# Designing a nanobody against the toxin HipA

HipA is a bacterial toxin, a kinase associated with antibiotic persistence. The target sequence, which may cover only part of the protein, was: MVVNALAVGCGLNVAATQARKFASDHHCFMVRRFDRTDAGQRLHFASAMTLTRHQDGDDYSTGVSYLELAEVLIRNGAQTKADLQELWSRIVFNILVFNSDDHLRNHGFILVPGKGWRLSEAYDINPVPRADGLKLNITEADNALDMELAREVAEYFRLKLTDADEIIASFRGIVSQWRTIADSLTLPYREQEQMAEAFRCAM

The site was mostly helical, with adjoining loops and a little strand, and it mixed charged, polar and nonpolar side chains. The binder was a 117-residue nanobody, starting from this sequence: QLQLVESGGGLVQAGGSMRLSCAASGSIRGRKMGWHRQAPGKQRELVAAIWLSNTYYDDSVKGRFTISRDNTKNTVYLQMNSLKVEDTAVYYCARLRSLWSGVADYWGQGTQVTVSS

Here is the predicted structure of the unmutated complex.
């Protein structure tokens, strides 16, 4: 999984179990993985759909945005600044790899008792390079795959523009090496050529 | 493979100062970096961390220790002032996965800091 390896390489908090695909039961499996400690204790997981009071299928066209995810963290976050900056970094990554199919169901939160909600690990990262935009708006109403939109909202995610540009530069440098990662995963050249369009914004 | 090499440790009198350096073999730009320490008979603990313009310090070192970085030299620093005997430990540089938990992807070999009375 080239894109998952790139996300790990970028330092995003990615779920370790995404190496195995679970087409028919993906959300149920992810909930079980996130709702237990290493000792088996139940964690309180809530999907972004639940905490933003949206339904599966709600997206940019019904006004849903990454700003609503940010509002959960601003109002009730246990680690608000760090998680906002992580969430914004995920937007940058999605633009760079054309993970345009990033739905609300791909986002969740873990309750830390007495402290609030943490952004969960990222899961289900898959590029869809032919889409015209993201499934969620970056601003209130704009879902373009456009790094300037991400920069425009960076301060809302508690990022100075200089820090935001540092993230963008770092991620571009890593994603631009995607063929090295693909080679290390023994991905055939023909399959690499099919993927190449997804990484054009990092090149 | 990212390699982290600490330097600057040694013996210092209580009340003194010391600066640790951590040279990375690759870019630290945009990365979560930190210092852990392990005193004799104790578990390794996160002392300080840096990500972008954000810093974290353990309560035992706030106001005395300062973490900083130089992206052009791929180096992280820990300035330690007003050192106490209790600061005696092996100090480890790390690239962190999480700023809060201190979980690390890469560790240095460590450098001994000994504070004498």
């Amino acid at each position: 999984m080239v894109v998952n390896a790139l996300a790990v390489g970028c330092g995003l908090n990615v779920a370790a179990t995404q190496a195995r695909k679970f087409a028919s039961d993906h959300h149920c499996f992810m909930v079980r993985r996130f709702d237990r400690t290493d000792a088996g204790q139940r964690l309180h997981f809530a999907s972004a759909m639940t905490l933003t009071r949206h339904q599966d299928g709600d997206d940019y066209s019904t006004g849903v945005s990454y700003l609503e995810l940010a509002e959960v963290l601003i109002r009730n976050g246990a680690q608000t600044k760090a998680d906002l900056q992580e969430l914004w970094s995920r937007i940058v990554f999605n633009i760079l790899v054309f993970n345009s199919d990033d739905h609300l169901r791909n986002h969740g939160f873990i309750l830390v008792p007495g402290k609030g909600w943490r952004l969960s690990e990222a899961y289900d990262i898959n590029p869809v390079p032919r889409a015209d935009g993201l499934k969620l708006n970056i601003t209130e109403a704009d879902n373009a795959l456009d790094m300037e939109l991400a920069r425009e909202v960076a301060e809302y995610f508690r990022l100075k523009l200089t820090d935001a540009d540092e993230i963008i530069a770092s991620f571009r440098g890593i994603v631009s090496q995607w063929r090295t990662i693909a080679d290390s995963l023994t991905l055939p050249y023909r399959e690499q050529e099919q993927m190449a369009e997804a990484f054009r914004c990092a090149m | 493979q990212l390699q982290l090499v600490e330097s600057g440790g040694g013996l210092v009198q209580a009340g003194g100062s010391m600066r640790l350096s951590c040279a990375a073999s690759g870019s630290i730009r945009g990365r979560k970096m930190g210092w852990h320490r392990q005193a004799p008979g104790k578990q390794r603990e996160l002392v300080a961390a840096i990500w972008l313009s954000n810093t974290y310090y353990d309560d035992s070192v706030k106001g005395r220790f300062t973490i900083s970085r130089d992206n052009t030299k791929n180096t992280v620093y820990l300035q330690m002032n007003s050192l106490k005997v209790e600061d005696t430990a092996v100090y480890y540089c790390a690239r962190l996965r999480s700023l809060w938990s201190g979980v690390a992807d890469y560790w240095g070999q460590g450098t001994q800091v000994t504070v004498s009375s």

All the structures and binding effects described here were computed, and none was measured. Residues are numbered sequentially along each chain, not by an antibody scheme. Every mutation was in the binder, and each variant was built on and compared with the baseline, the best design up to that point.

1. Consider S53D/W100Y, in CDR2 and CDR3. Relative to the start, predicted affinity was raised. The starting design could not be placed reliably on the target, but now D53 lay against target K81 in a salt bridge, and Y100 rested on target R118. Opposite charges and a ring beside arginine are both plausible gains, though their contributions could not be separated. This variant became the baseline.

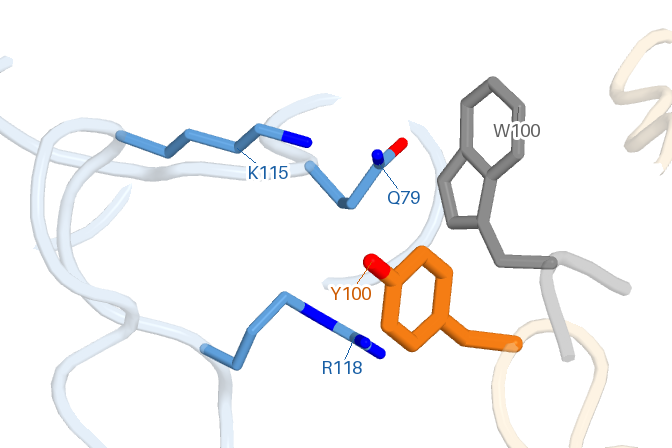
W100Y, with the old side chain in gray, the new one in orange, and target Q79, K115 and R118 in blue. Dashes in these pictures mark polar contacts in a single prediction; a bond that most other predictions lack is treated as absent in the text.

2. Under G30I, in CDR1, predicted affinity moved sharply upward. Glycine had made no lasting contact, whereas isoleucine nestled against E166 and I167 on a target helix, probably burying nonpolar surface. Binder R29 also gained a salt bridge to target D163, and binder R31 traded its hydrogen bond to the target's G9 backbone for bonds to the C10 backbone and S170. The mutation was carried forward.

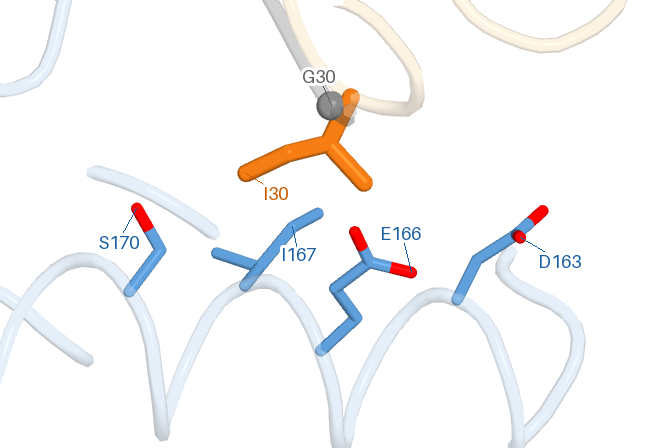
G30I beside target D163, E166, I167 and S170.

3. The predicted effect of I30A was weaker binding. Alanine only grazed target E166 and I167, and the contacts that binder R29 and R31 had gained alongside isoleucine reverted. A methyl group seemed too small to fill the space or steady the loop. The baseline kept I30.

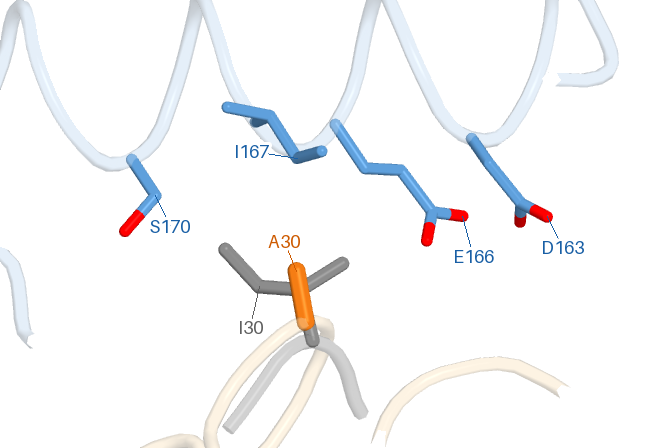
I30A beside target D163, E166, I167 and S170.

4. When N54Q was introduced in CDR2, the computed result was impaired binding. Asparagine had sat against target A82 and hydrogen-bonded to Q85. Glutamine touched target K81 and A82 but missed that bond, and binder D53 lost its backbone hydrogen bond to target K81. The extra methylene probably carried the amide out of position. N54 stayed.

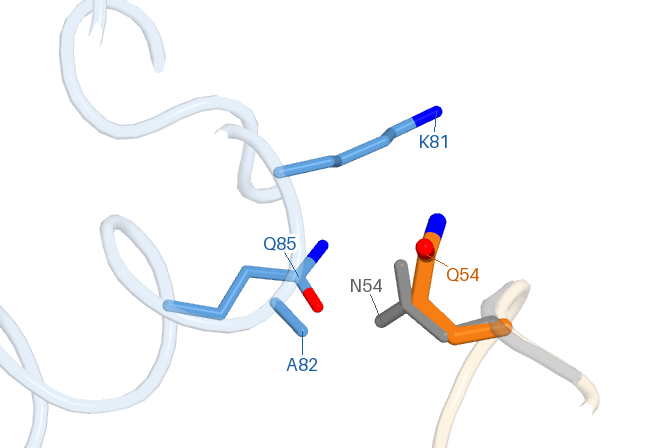
N54Q with target K81, A82 and Q85.

5. The verdict on R29L/N54A was greatly reduced predicted binding. In the baseline, R29 formed salt bridges with target D163 and E166, and N54 hydrogen-bonded to target Q85. Neither replacement can make such bonds, but the variant had no trustworthy modelled position, so its contacts were unknown and neither mutation could be singled out. Both were dropped.

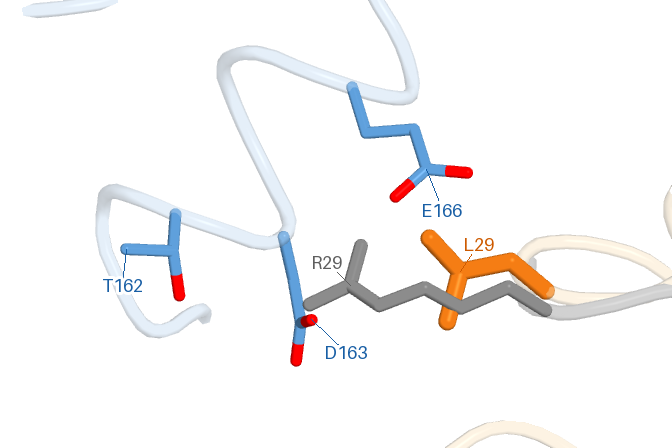
R29L, laid onto the earlier design's pose, with target T162, D163 and E166.

6. Consider W51Y/N54D, both in CDR2. Relative to the baseline, predicted affinity was lowered. Tryptophan had covered target A82, Q85 and E86, while the smaller tyrosine reached only Q85. D54 formed a salt bridge with target K81, and binder D53 left K81 for target K160, close to the like charge of target D163. Lost coverage and competing aspartates may both have mattered. Neither mutation was kept.

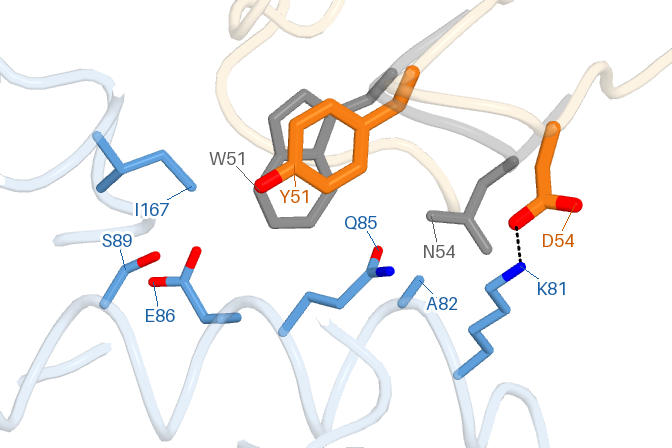
W51Y/N54D with target K81, A82, Q85 and E86.

7. Under R29L alone, predicted affinity moved steeply downward. Leucine still leaned on target E166, but the salt bridges to D163 and E166 were gone. Binder I30 picked up target S170, while binder D53 lost its backbone bond to target K81. A wholly nonpolar side chain may have suited this acidic spot poorly. R29 remained.

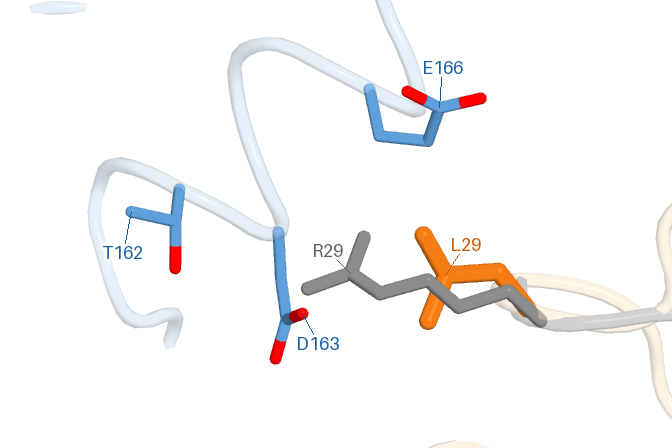
R29L near target T162, D163 and E166.

8. The expected effect of K32H/R97Q, in CDR1 and CDR3, was weaker binding. Lysine had hydrogen-bonded to the target's G11 backbone and paired with E86, whereas histidine merely brushed G11. Q97 replaced arginine's packing against target N13 and V14 with a hydrogen bond to the V14 backbone. Losing lysine's charge was a plausible cause, but position 97 changed too, as did bonds from binder R31 and R95. The baseline stood.

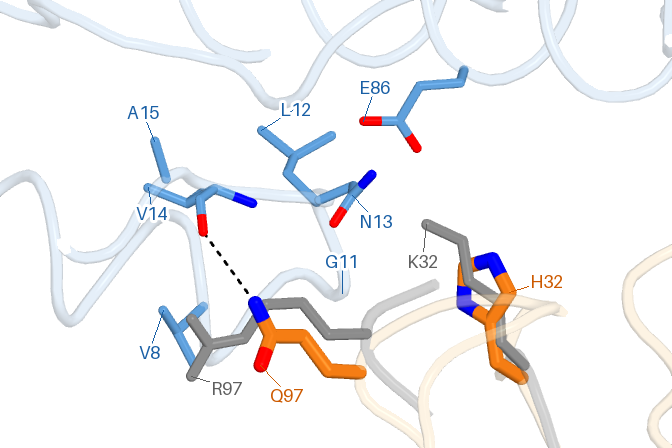
K32H/R97Q with target G11, N13, V14 and E86.

9. When W51R was introduced, the predicted result was impairment. Arginine hydrogen-bonded to target S89 but gave up tryptophan's packing across A82, Q85 and E86. Binder D53 also lost hydrogen bonds to target K81 and Q85. This helix face appeared to prefer a broad, flat ring to a flexible charged chain, and W51 was retained.

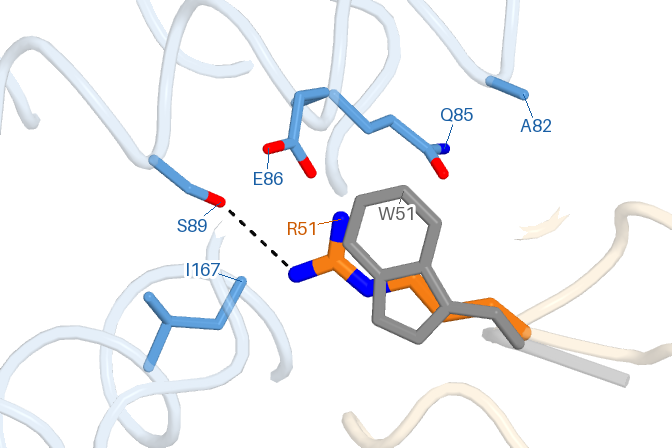
W51R with target A82, Q85, E86 and S89.

10. The verdict on K32V was much reduced binding in the prediction. Short, uncharged valine lost lysine's hydrogen bond to the target's G11 backbone and its salt bridge with E86, and found no stable substitute. Binder R95 also let go of the target's V8 and G9 backbone, and binder R97 of target N13. Lysine probably anchored this part of the interface, and it stayed.

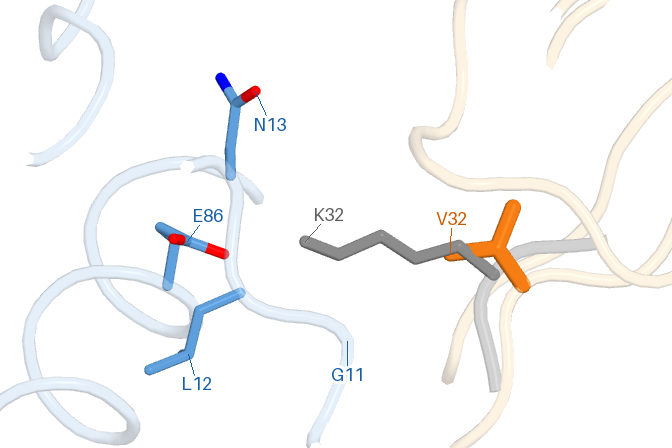
K32V with target G11, L12, N13 and E86.

11. Consider R31G, in CDR1. Relative to the baseline, predicted affinity was neither clearly raised nor lowered. Arginine's hydrogen bonds to the target's C10 backbone and S170 vanished, as did the bond from binder R95 to target G9. Such bonds may barely repay the cost of immobilizing a long side chain and stripping away its water. The mutation was not adopted.

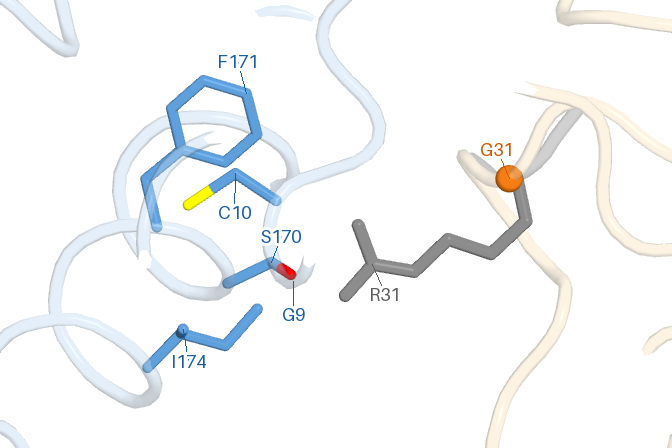
R31G with target G9, C10 and S170.

12. Under R29T, predicted affinity hardly moved. Threonine stayed against target E166 but lacked arginine's salt bridges to target D163 and E166, so losing those bridges could not by itself explain leucine's large penalty. A small polar residue may simply be more comfortable beside acidic groups, though the contacts did not settle this. The baseline kept R29.

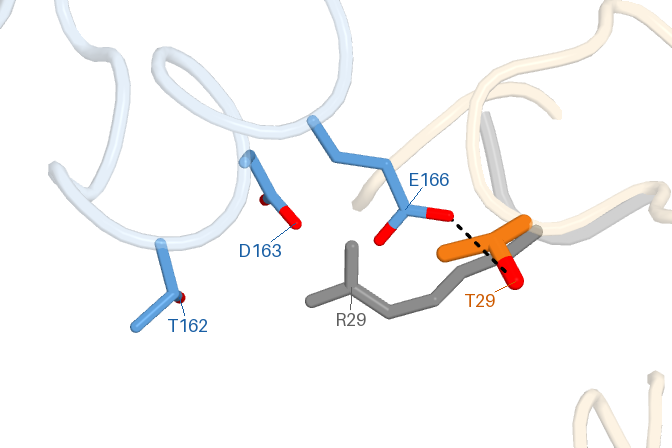
R29T near target T162, D163 and E166.

13. The modelled effect of R95N, in CDR3, was that binding stayed about the same. Arginine had hydrogen-bonded to the backbone of target V8 and G9, while the shorter asparagine made no persistent contact. Binder R31 also lost its bonds to target C10 and S170, again suggesting that these arginine contacts were dispensable. R95 was left in place.

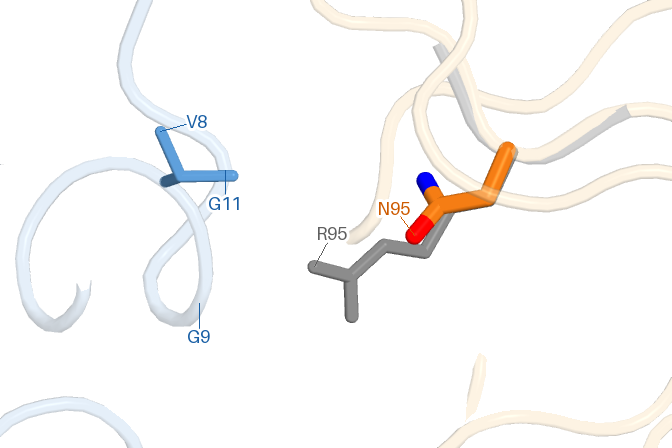
R95N with target V8, G9 and G11.

14. When R97L was introduced, the predicted result was improvement. Arginine had lain along target N13 and V14, whereas leucine settled against V8 and G11, where a helix runs into a loop. That nonpolar patch probably suited a compact hydrophobic side chain. Binder R31 switched from target C10 and S170 to the G9 backbone, and binder R95 lost its bond to target V8. This variant became the baseline.

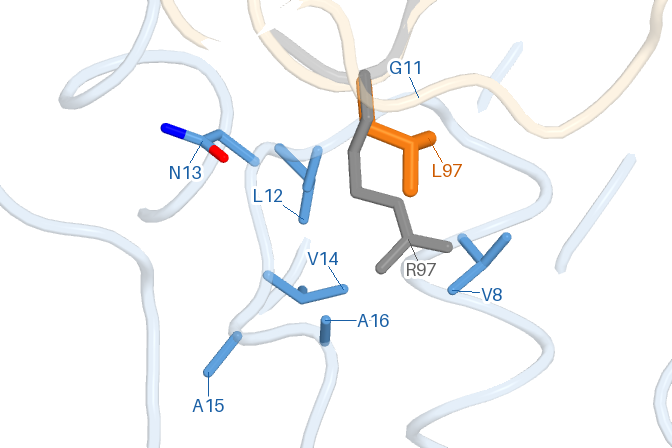
R97L with target V8, G11, N13 and V14.

15. The verdict on N54I/L97M was sharply reduced predicted binding. Isoleucine touched target K81 and A82 but could not make asparagine's hydrogen bond to Q85, and methionine kept target V8 while losing G11. The nanobody shifted, with binder L52 losing its packing against target Q85 and binder D53 loosening from target K81. The loss could not be assigned to either mutation, and neither was kept.

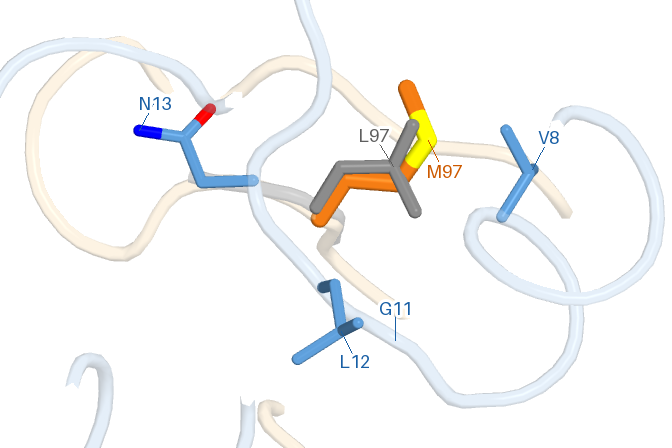
L97M with target V8, G11, L12 and N13.

16. Consider I30A again, now alongside L97. Relative to the baseline, computed affinity was lowered. Alanine once more scarcely reached target E166 and I167. Binder R29 lost its salt bridge to target D163, and binder D53 its backbone bond to target K81. A new hydrogen bond from binder Y100 to target Q79 apparently did not compensate. I30 stayed.

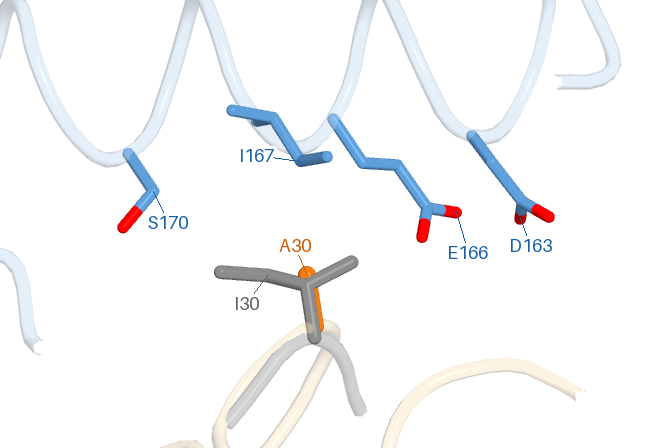
I30A with target D163, E166, I167 and S170.

17. Under L97S, predicted affinity moved downward. Leucine's packing against target V8 and G11 gave way to glancing contact with G11, L12 and N13. Serine is small and polar, so the result supported the idea that this position benefited from nonpolar bulk. L97 was retained.

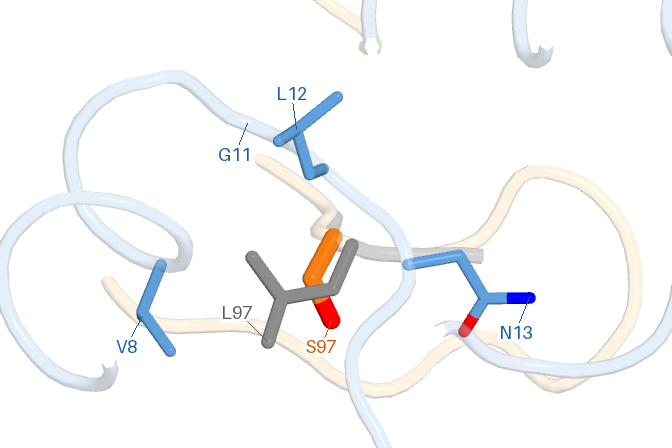
L97S with target V8, G11, L12 and N13.

18. The expected effect of R29K/Y100P was weaker binding. Lysine kept the salt bridge to target E166 but not to D163. Tyrosine had rested on target Q79 and R118, whereas proline only skimmed R118. The nanobody moved, and binder L97 lost target G11. Proline may have reshaped CDR3 as well as removing the aromatic ring, but its effect was not isolated. Both mutations were discarded.

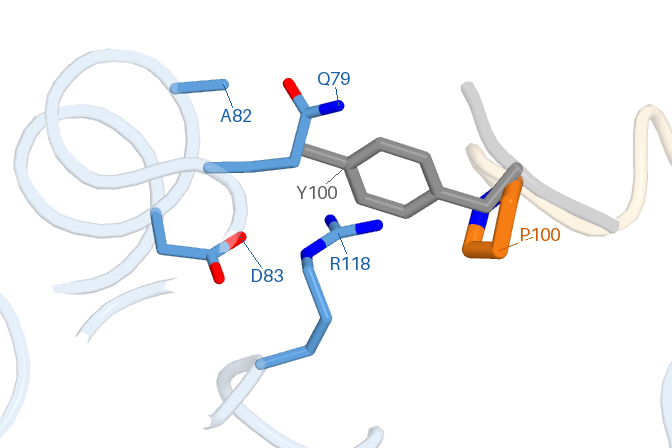
Y100P with target Q79, A82, D83 and R118.

The best design overall was variant 14, which carried G30I/S53D/R97L/W100Y. It had a confidently modelled interface and was predicted to bind far better than the start. Its sequence was: QLQLVESGGGLVQAGGSMRLSCAASGSIRIRKMGWHRQAPGKQRELVAAIWLDNTYYDDSVKGRFTISRDNTKNTVYLQMNSLKVEDTAVYYCARLLSLYSGVADYWGQGTQVTVSS

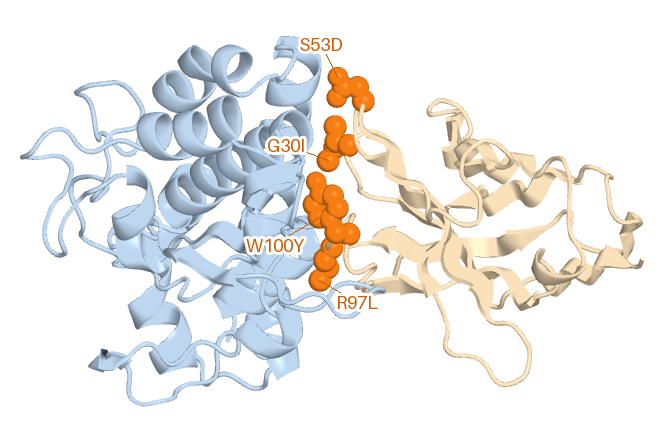
The final complex, with the target in pale blue, the binder in pale orange and the side chains of G30I/S53D/R97L/W100Y as orange spheres.

The predictions favored a binder with well-fitted nonpolar side chains in every CDR: isoleucine at 30 against target E166 and I167, tryptophan at 51 across target A82, Q85 and E86, and leucine at 97 against target V8 and G11. Among polar residues, they favored lysine at 32, reaching target E86 and the G11 backbone, and the short amide of asparagine at 54, bonded to target Q85. An aspartate at 53 facing target K81 and a tyrosine at 100 over target Q79 and R118 were supported only as a pair. Binder L52 lay against target Q85 and D163 but was never varied.

Binder position 29 accepted arginine or threonine, and the arginines at 31 and 95 could each be replaced with little predicted change, so not every visible bond appeared to carry weight. The predictions argued against small residues at 30 or 97, leucine at 29, valine at 32, arginine at 51 and a longer amide at 54.